Designing a minibinder for an Enterobacterales YCII-related domain-containing protein

Target sequence: MLHAITLEYAGTKHELEKYIDAHKKWLAENIKQGRVVFAGPLEDGTGGFILAHGTESAAVVEMLSDDPFVHQGLVRVEIKTIEPAICSGHFYAGWAGEAKSL

Starting binder, 70 residues: SKDEYNLRKKAIANLLALANAPKPDEKLKKRVKKLLKKLSPSSKSKVFKKMKKILSPEKREKIIKILKSQ

Predicted structure:
Amino acid sequence: MLHAITLEYAGTKHELEKYIDAHKKWLAENIKQGRVVFAGPLEDGTGGFILAHGTESAAVVEMLSDDPFVHQGLVRVEIKTIEPAICSGHFYAGWAGEAKSL
Amino acid sequence: SKDEYNLRKKAIANLLALANAPKPDEKLKKRVKKLLKKLSPSSKSKVFKKMKKILSPEKREKIIKILKSQ
Repeated sequence: MLHAITLEYAGTKHELEKYIDAHKKWLAENIKQGRVVFAGPLEDGTGGFILAHGTESAAVVEMLSDDPFVHQGLVRVEIKTIEPAICSGHFYAGWAGEAKSL
Repeated sequence: SKDEYNLRKKAIANLLALANAPKPDEKLKKRVKKLLKKLSPSSKSKVFKKMKKILSPEKREKIIKILKSQ
């Protein structure tokens, strides 16, 4: 399963700046552990996006509860869980589930 | 306390999962209710105050409806 996570900023710029380094450290650790595929800021500046990989939604929400932004109530969280059906041949097979590579 | 802090954190995570579940999930609902019963009234208030910040109005209403059902 892949989990599409949108974090919409709800805190002030000052509050977010307070926790941004801890947030980045949390992201880096979860990338190293294979739980996060990629993350990046939304182009419109309203927040960030995280693509997570895992078999269970419980593991994803536990990971999110450790994000300093979530823990401090500085972001609004939306999660959509996806069963991969089709992917590029360049997409790592370990994240693709049973998706058909085209 | 650290134990109460960790229990609030676990409650927040499970409420997030419940709010974002695509279908009714009775096992998760029961787990959430059990966690909330373990919290003091002040901790329960802190949890729901946080959920108000991190959930959309629609997701907040979903949670309220689920938790009021048997």

The target site combines helical residues (Val61, Glu62, Ser65, Asp66, Val70, His71), a loop at Gly73, and a strand from Val75 to Ile79. The binder approaches mainly with helices 1 and 3.

All structures, and all verdicts on whether binding rises, falls or holds, are computed rather than measured. Each design makes substitutions in the template, meaning the best binder so far.

Q: Binder Ile54, in helix 3, shares a backbone hydrogen bond with target Val77. Does changing Ile54 to Leu compromise binding?

A: No, predicted binding is about the same, though the pose is uncertain. The template stays.

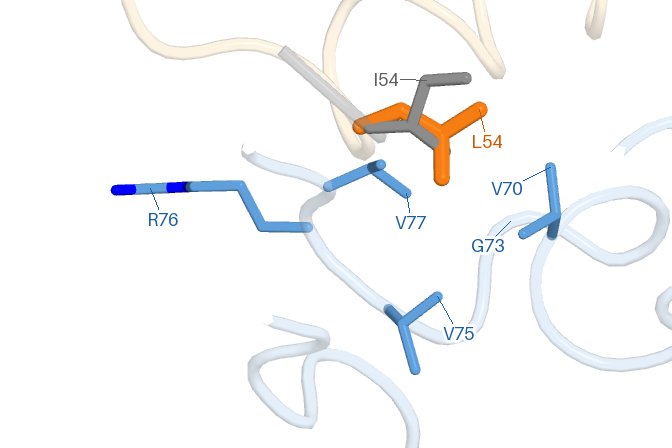
Ile54 to Leu near target Val70 and Val77, with the old side chain gray, the new orange and target residues blue. Here and below, any dashes link polar atoms that lie close in one sampled model; the discussion ignores those that don't recur across predictions.

Q: Binder Asn20, in helix 1, touches target Ile79 and hydrogen-bonds to its backbone. Does binding survive Asn20 to Asp intact?

A: No, it is predicted to weaken, and no reliable pose emerges. Aspartate's side chain cannot donate a hydrogen bond and may repel target Glu78.

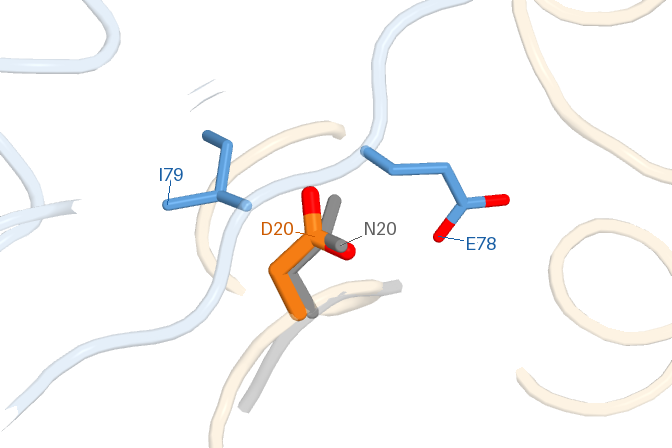
Asn20 to Asp beside target Glu78 and Ile79.

Q: Binder Arg8, in helix 1, has no lasting target contact. Imagine changing only Arg8 to Ile. How would affinity compare?

A: Predicted affinity is much higher, and this becomes the template. Ile8 only grazes target His71, but binder Ile12 gains target Ser65, and binder Ile54 gains target Val70 and Gly73. The benefit may come from better overall seating.

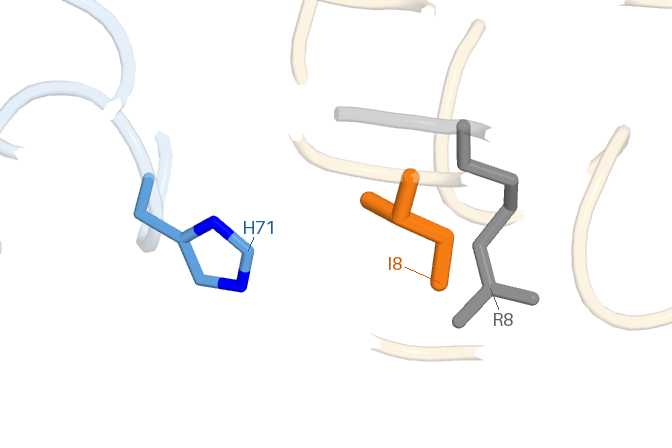
Arg8 to Ile near target His71.

Q: Binder Ile54 now rests against target Val70, Gly73 and Val77. Does Ile54 to Leu compromise binding here?

A: Yes, predicted binding falls sharply. Leucine keeps the backbone bond but, of those three, nestles only against Val70. Side-chain shape apparently matters more once this position is snugly seated.

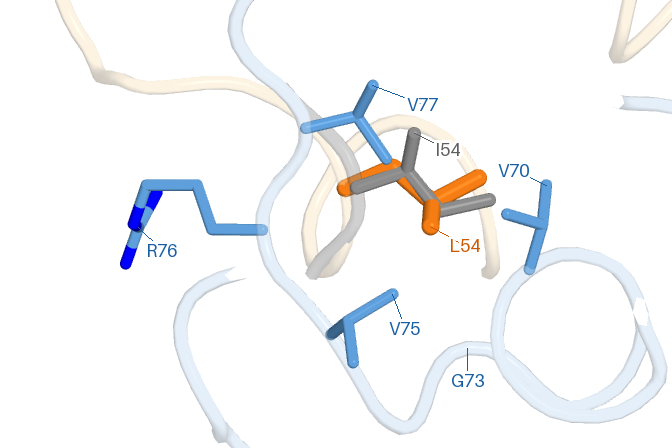
Ile54 to Leu among target Val70, Gly73 and Val77.

Q: Binder Tyr5, in helix 1, lies against target His71. Does binding survive Tyr5 to Ile intact?

A: No, it is predicted to weaken greatly, with no dependable pose. Isoleucine lacks both the flat ring and the hydroxyl, and either could matter.

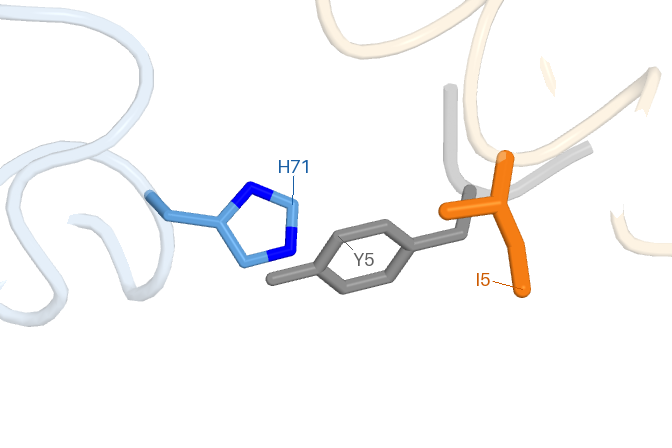
Tyr5 to Ile beside target His71.

Q: Binder Ala13 (helix 1) skims target Val61, Glu62 and Ser65, and binder Asn20 touches target Ile79. Binder Phe48 (helix 3) and Glu61 (helix 4) lack stable contacts. How would affinity compare with Ala13 to Arg, Asn20 to Phe, Phe48 to Tyr and Glu61 to Lys together?

A: Predicted affinity is comparable, so the template stays. Arg13 forms salt bridges with target Glu62 and Asp66 and hydrogen-bonds to Ser65, while Phe20 covers target Val61, Val77 and Ile79. The other two remain uninvolved. Losses elsewhere, including binder Leu16 against target Val77, may offset the gains.

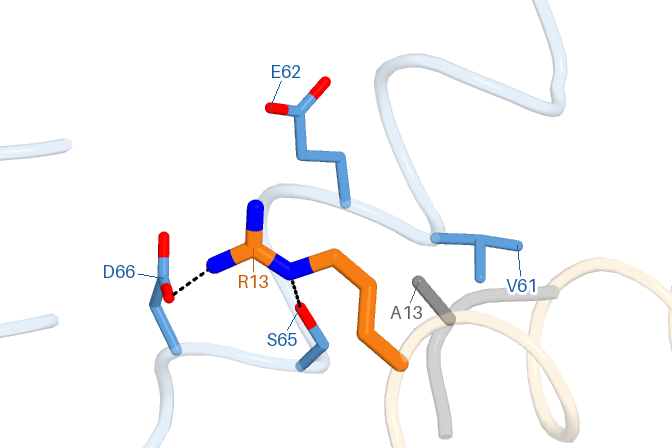
Ala13 to Arg near target Val61, Glu62, Ser65 and Asp66.

Q: Binder Lys9, in helix 1, forms a salt bridge with target Asp66. Does Lys9 to Tyr compromise binding?

A: Yes, predicted binding is far weaker, and the binder cannot be placed confidently. This acidic patch probably prefers a positive charge to a neutral ring.

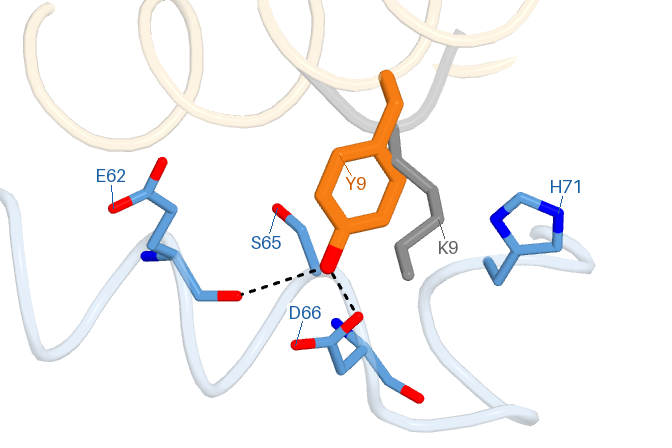
Lys9 to Tyr near target Glu62, Ser65, Asp66 and His71.

Q: Binder Ile54 contacts target Val70, Gly73 and Val77. Does binding survive Ile54 to Asp intact?

A: No, modelled binding drops steeply, leaving the pose unresolved. Burying a charge between valines is likely costly.

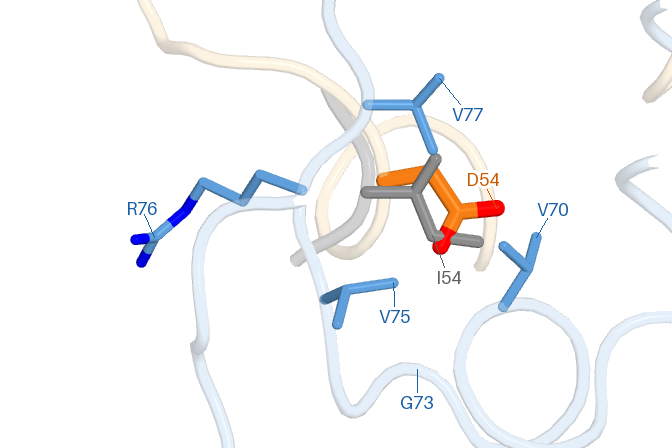
Ile54 to Asp among target Val70, Gly73 and Val77.

Q: Imagine instead Ile54 to Asn, against those same target residues. How would affinity compare?

A: Predicted affinity is much lower. Asparagine adds hydrogen bonds to the backbone of target Val70 and Val75 but loses isoleucine's packing. Such bonds must displace water and apparently cannot repay the lost nonpolar contact.

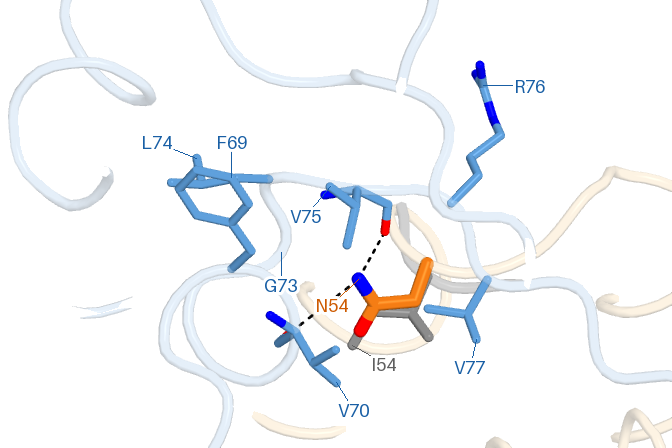
Ile54 to Asn near target Val70, Val75 and Val77.

Q: Binder Leu16 (helix 1) meets target Val61 and Val77, and binder Lys53 (helix 3) meets target Gly73. Binder Ser56 (loop) brushes target Arg76 and Glu78, and binder Lys59 (helix 4) brushes that glutamate too. Do Leu16 to Phe, Lys53 to Phe, Ser56 to Arg and Lys59 to Phe together compromise binding?

A: Yes, predicted binding suffers badly, with no trustworthy pose. The bulkier residues may crowd the interface, but no single substitution can be blamed.

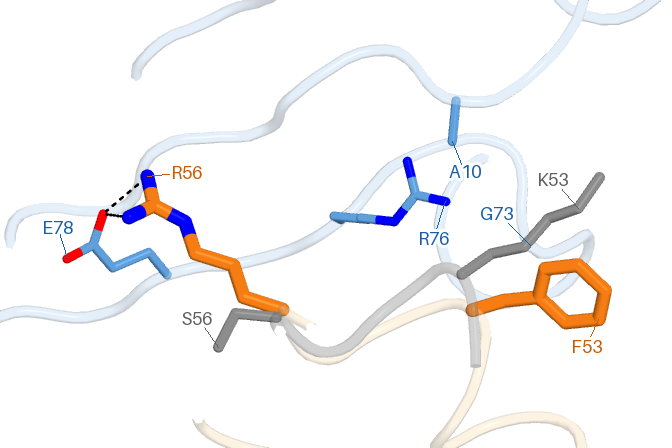
Lys53 to Phe and Ser56 to Arg near target Gly73, Arg76 and Glu78.

Q: Binder Tyr5 leans on target His71. Does binding survive Tyr5 to Phe intact?

A: No, it is predicted to weaken greatly. The ring still meets His71, but binder Ile54 loses its packing with target Val70 and Val77. The hydroxyl seems to matter, though the template's contacts do not show why.

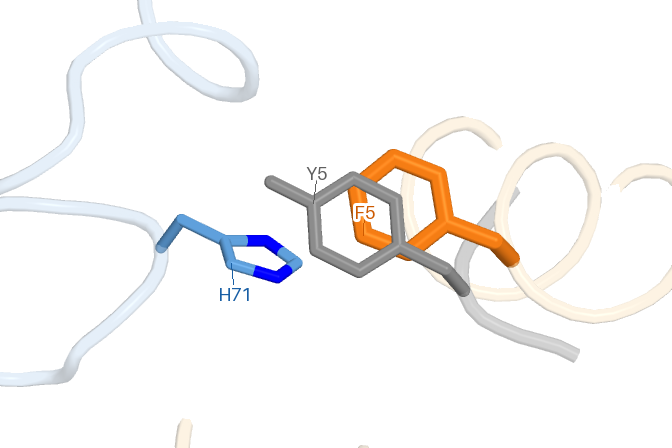
Tyr5 to Phe beside target His71.

Q: Binder Ile8 grazes target His71. Imagine changing only Ile8 to Tyr. How would affinity compare?

A: Computed affinity is far lower. Tyr8 finds no stable partner, and binder Lys9, Ile12 and Ile54 each lose some packing. Again, position 8 seems to influence seating.

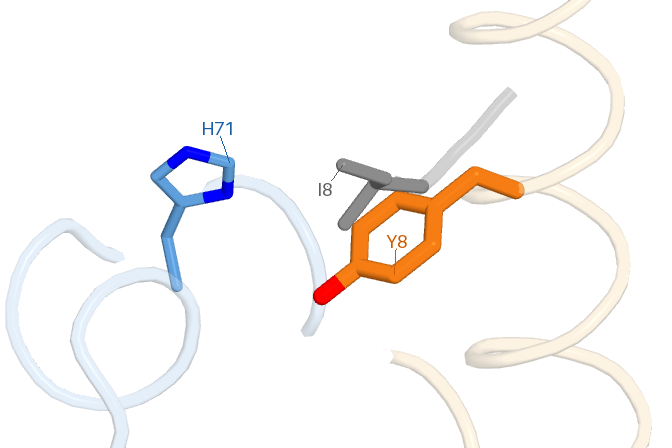
Ile8 to Tyr near target His71.

Q: Binder Lys59 lightly contacts target Glu78. Does Lys59 to Asn compromise binding?

A: Yes, predicted binding falls sharply. Asn59 still brushes Glu78, but binder Ile54 loses its packing. Removing the charge attraction may loosen this side of the interface.

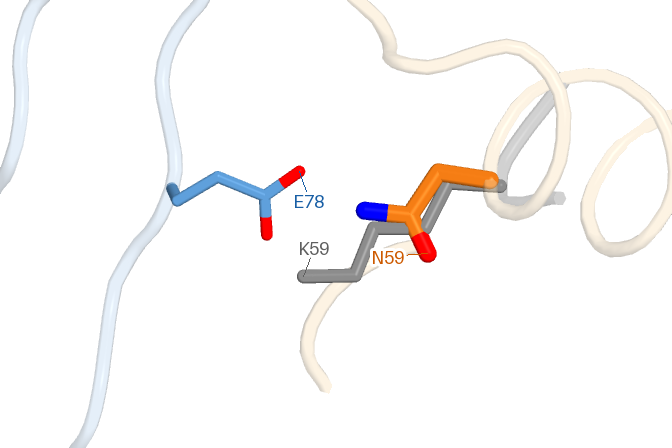
Lys59 to Asn near target Glu78.

Q: Binder Asn20 sits against target Ile79. Does binding survive Asn20 to His intact?

A: Yes, and it is predicted to improve, making this the template. His20 touches target Glu78 and Ile79 and hydrogen-bonds to the latter's backbone, while binder Ser56 gains a hydrogen bond to Glu78. A polar ring plausibly suits this strand by offering both surface and hydrogen bonding.

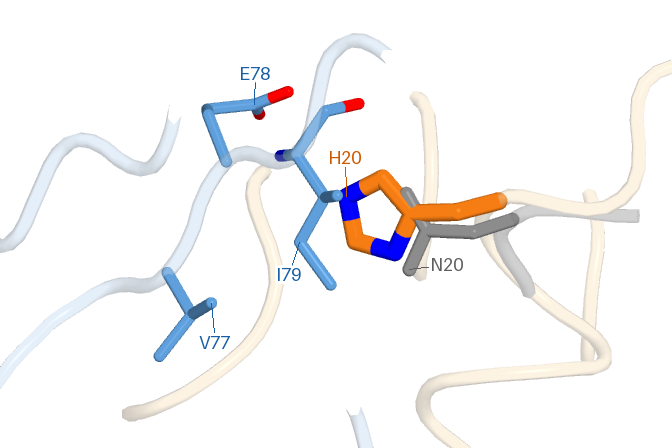
Asn20 to His beside target Val77, Glu78 and Ile79.

Q: Binder Ile8 skims target His71, whose backbone hydrogen-bonds to binder Lys50 (helix 3). Binder Lys53 touches target Gly73, and binder Ser56 bonds to target Glu78. How would affinity compare with Ile8 to Thr, Lys50 to His, Lys53 to Leu and Ser56 to Glu together?

A: Predicted affinity is much lower. His50 bonds to target Val70's backbone and Leu53 retains the glycine contact, but Thr8 disengages and binder Ile54 loses packing. Glu56 puts negative charge beside target Glu78, which loses its salt bridge with binder Lys59. Repulsion may contribute, although this design does not isolate it.

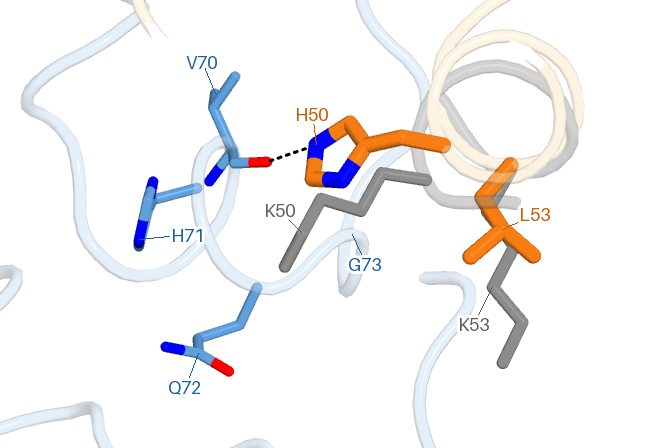
Lys50 to His and Lys53 to Leu near target Val70, His71 and Gly73.

Q: With His20 in the binder, Ile54 still contacts target Val70, Gly73 and Val77. Does Ile54 to Leu compromise binding now?

A: Yes, predicted binding is weaker. Leucine keeps the backbone bond but shifts its packing from target Val77 to Val75, suggesting that isoleucine's branching fits this arrangement better.

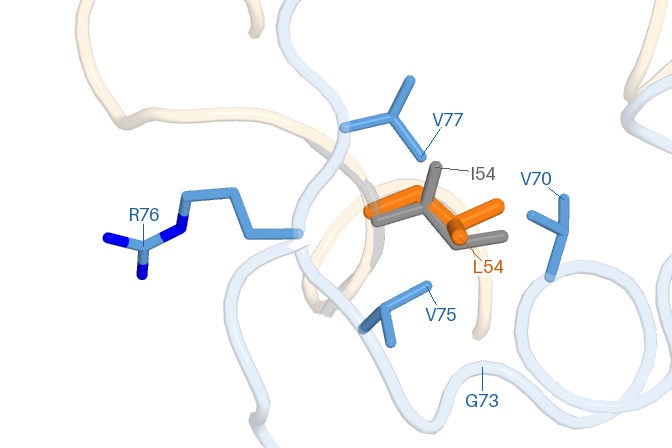
Ile54 to Leu among target Val70, Val75 and Val77.

Q: Binder Asn6 (helix 1) and Leu39 (loop) lack stable contacts. Binder Lys9 pairs with target Asp66 and touches Ser65 and His71, while binder Lys50 bonds to that histidine's backbone. Does binding survive Asn6 to Glu, Lys9 to Arg, Leu39 to Met and Lys50 to Ile together?

A: Yes, and predicted binding improves, so all four are kept. Arg9 forms a salt bridge with target Glu62, hydrogen-bonds to Ser65 and touches Asp66, which gains a hydrogen bond from binder Tyr5. In the binder, Glu6 and Met39 remain uninvolved, Ile50 makes only glancing contact, and Ile54 sheds some packing. The polar network may explain the gain, but no substitution earns the credit alone.

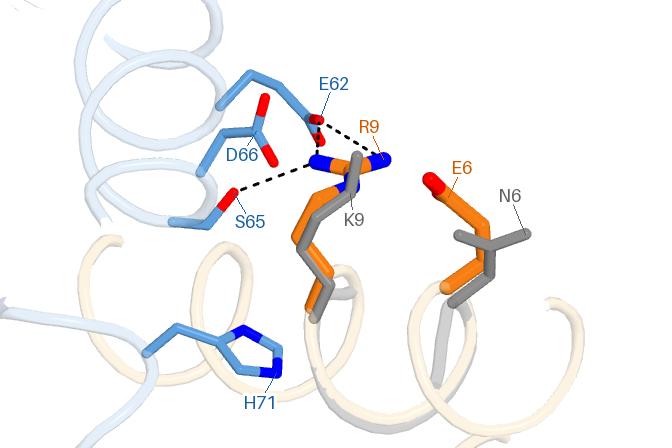
Lys9 to Arg and Asn6 to Glu, with target Glu62, Ser65, Asp66 and His71.

The best design overall is: SKDEYELIRKAIANLLALAHAPKPDEKLKKRVKKLLKKMSPSSKSKVFKIMKKILSPEKREKIIKILKSQ

It carries Asn6 to Glu, Arg8 to Ile, Lys9 to Arg, Asn20 to His, Leu39 to Met and Lys50 to Ile. It is predicted to bind far better than the starting binder, with a confidently modelled interface.

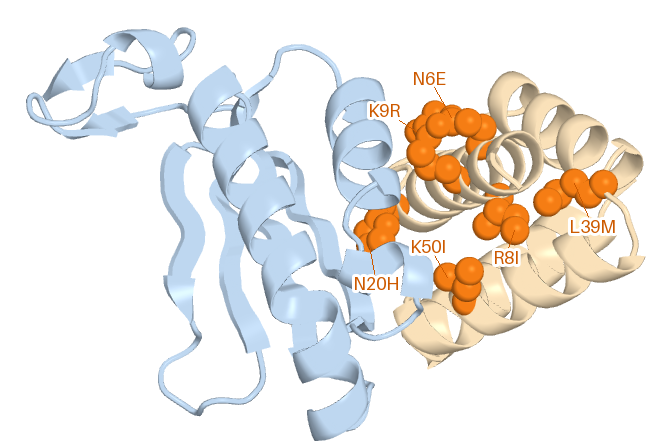
The final complex, with the target pale blue, the binder pale orange and substituted side chains as orange spheres.

Along binder helix 1, the predictions favor Tyr5 and Ile8 beside target His71, a positive residue at 9 facing target Glu62 and Asp66, and histidine at 20 reaching target Ile79's backbone. Between them, nonpolar binder residues 12, 13, 16 and 17 cover the surface around target Val61 and Ser65. Further along, the predictions favor binder Ile54 against target Val70 with its backbone bonded to Val77, and binder Ser56 and Lys59 as partners for target Glu78.

They disfavor polar residues or leucine at binder position 54, isoleucine or phenylalanine at 5, tyrosine at 8 or 9, and asparagine at 59. Acidic side chains near target Glu78 also look best avoided.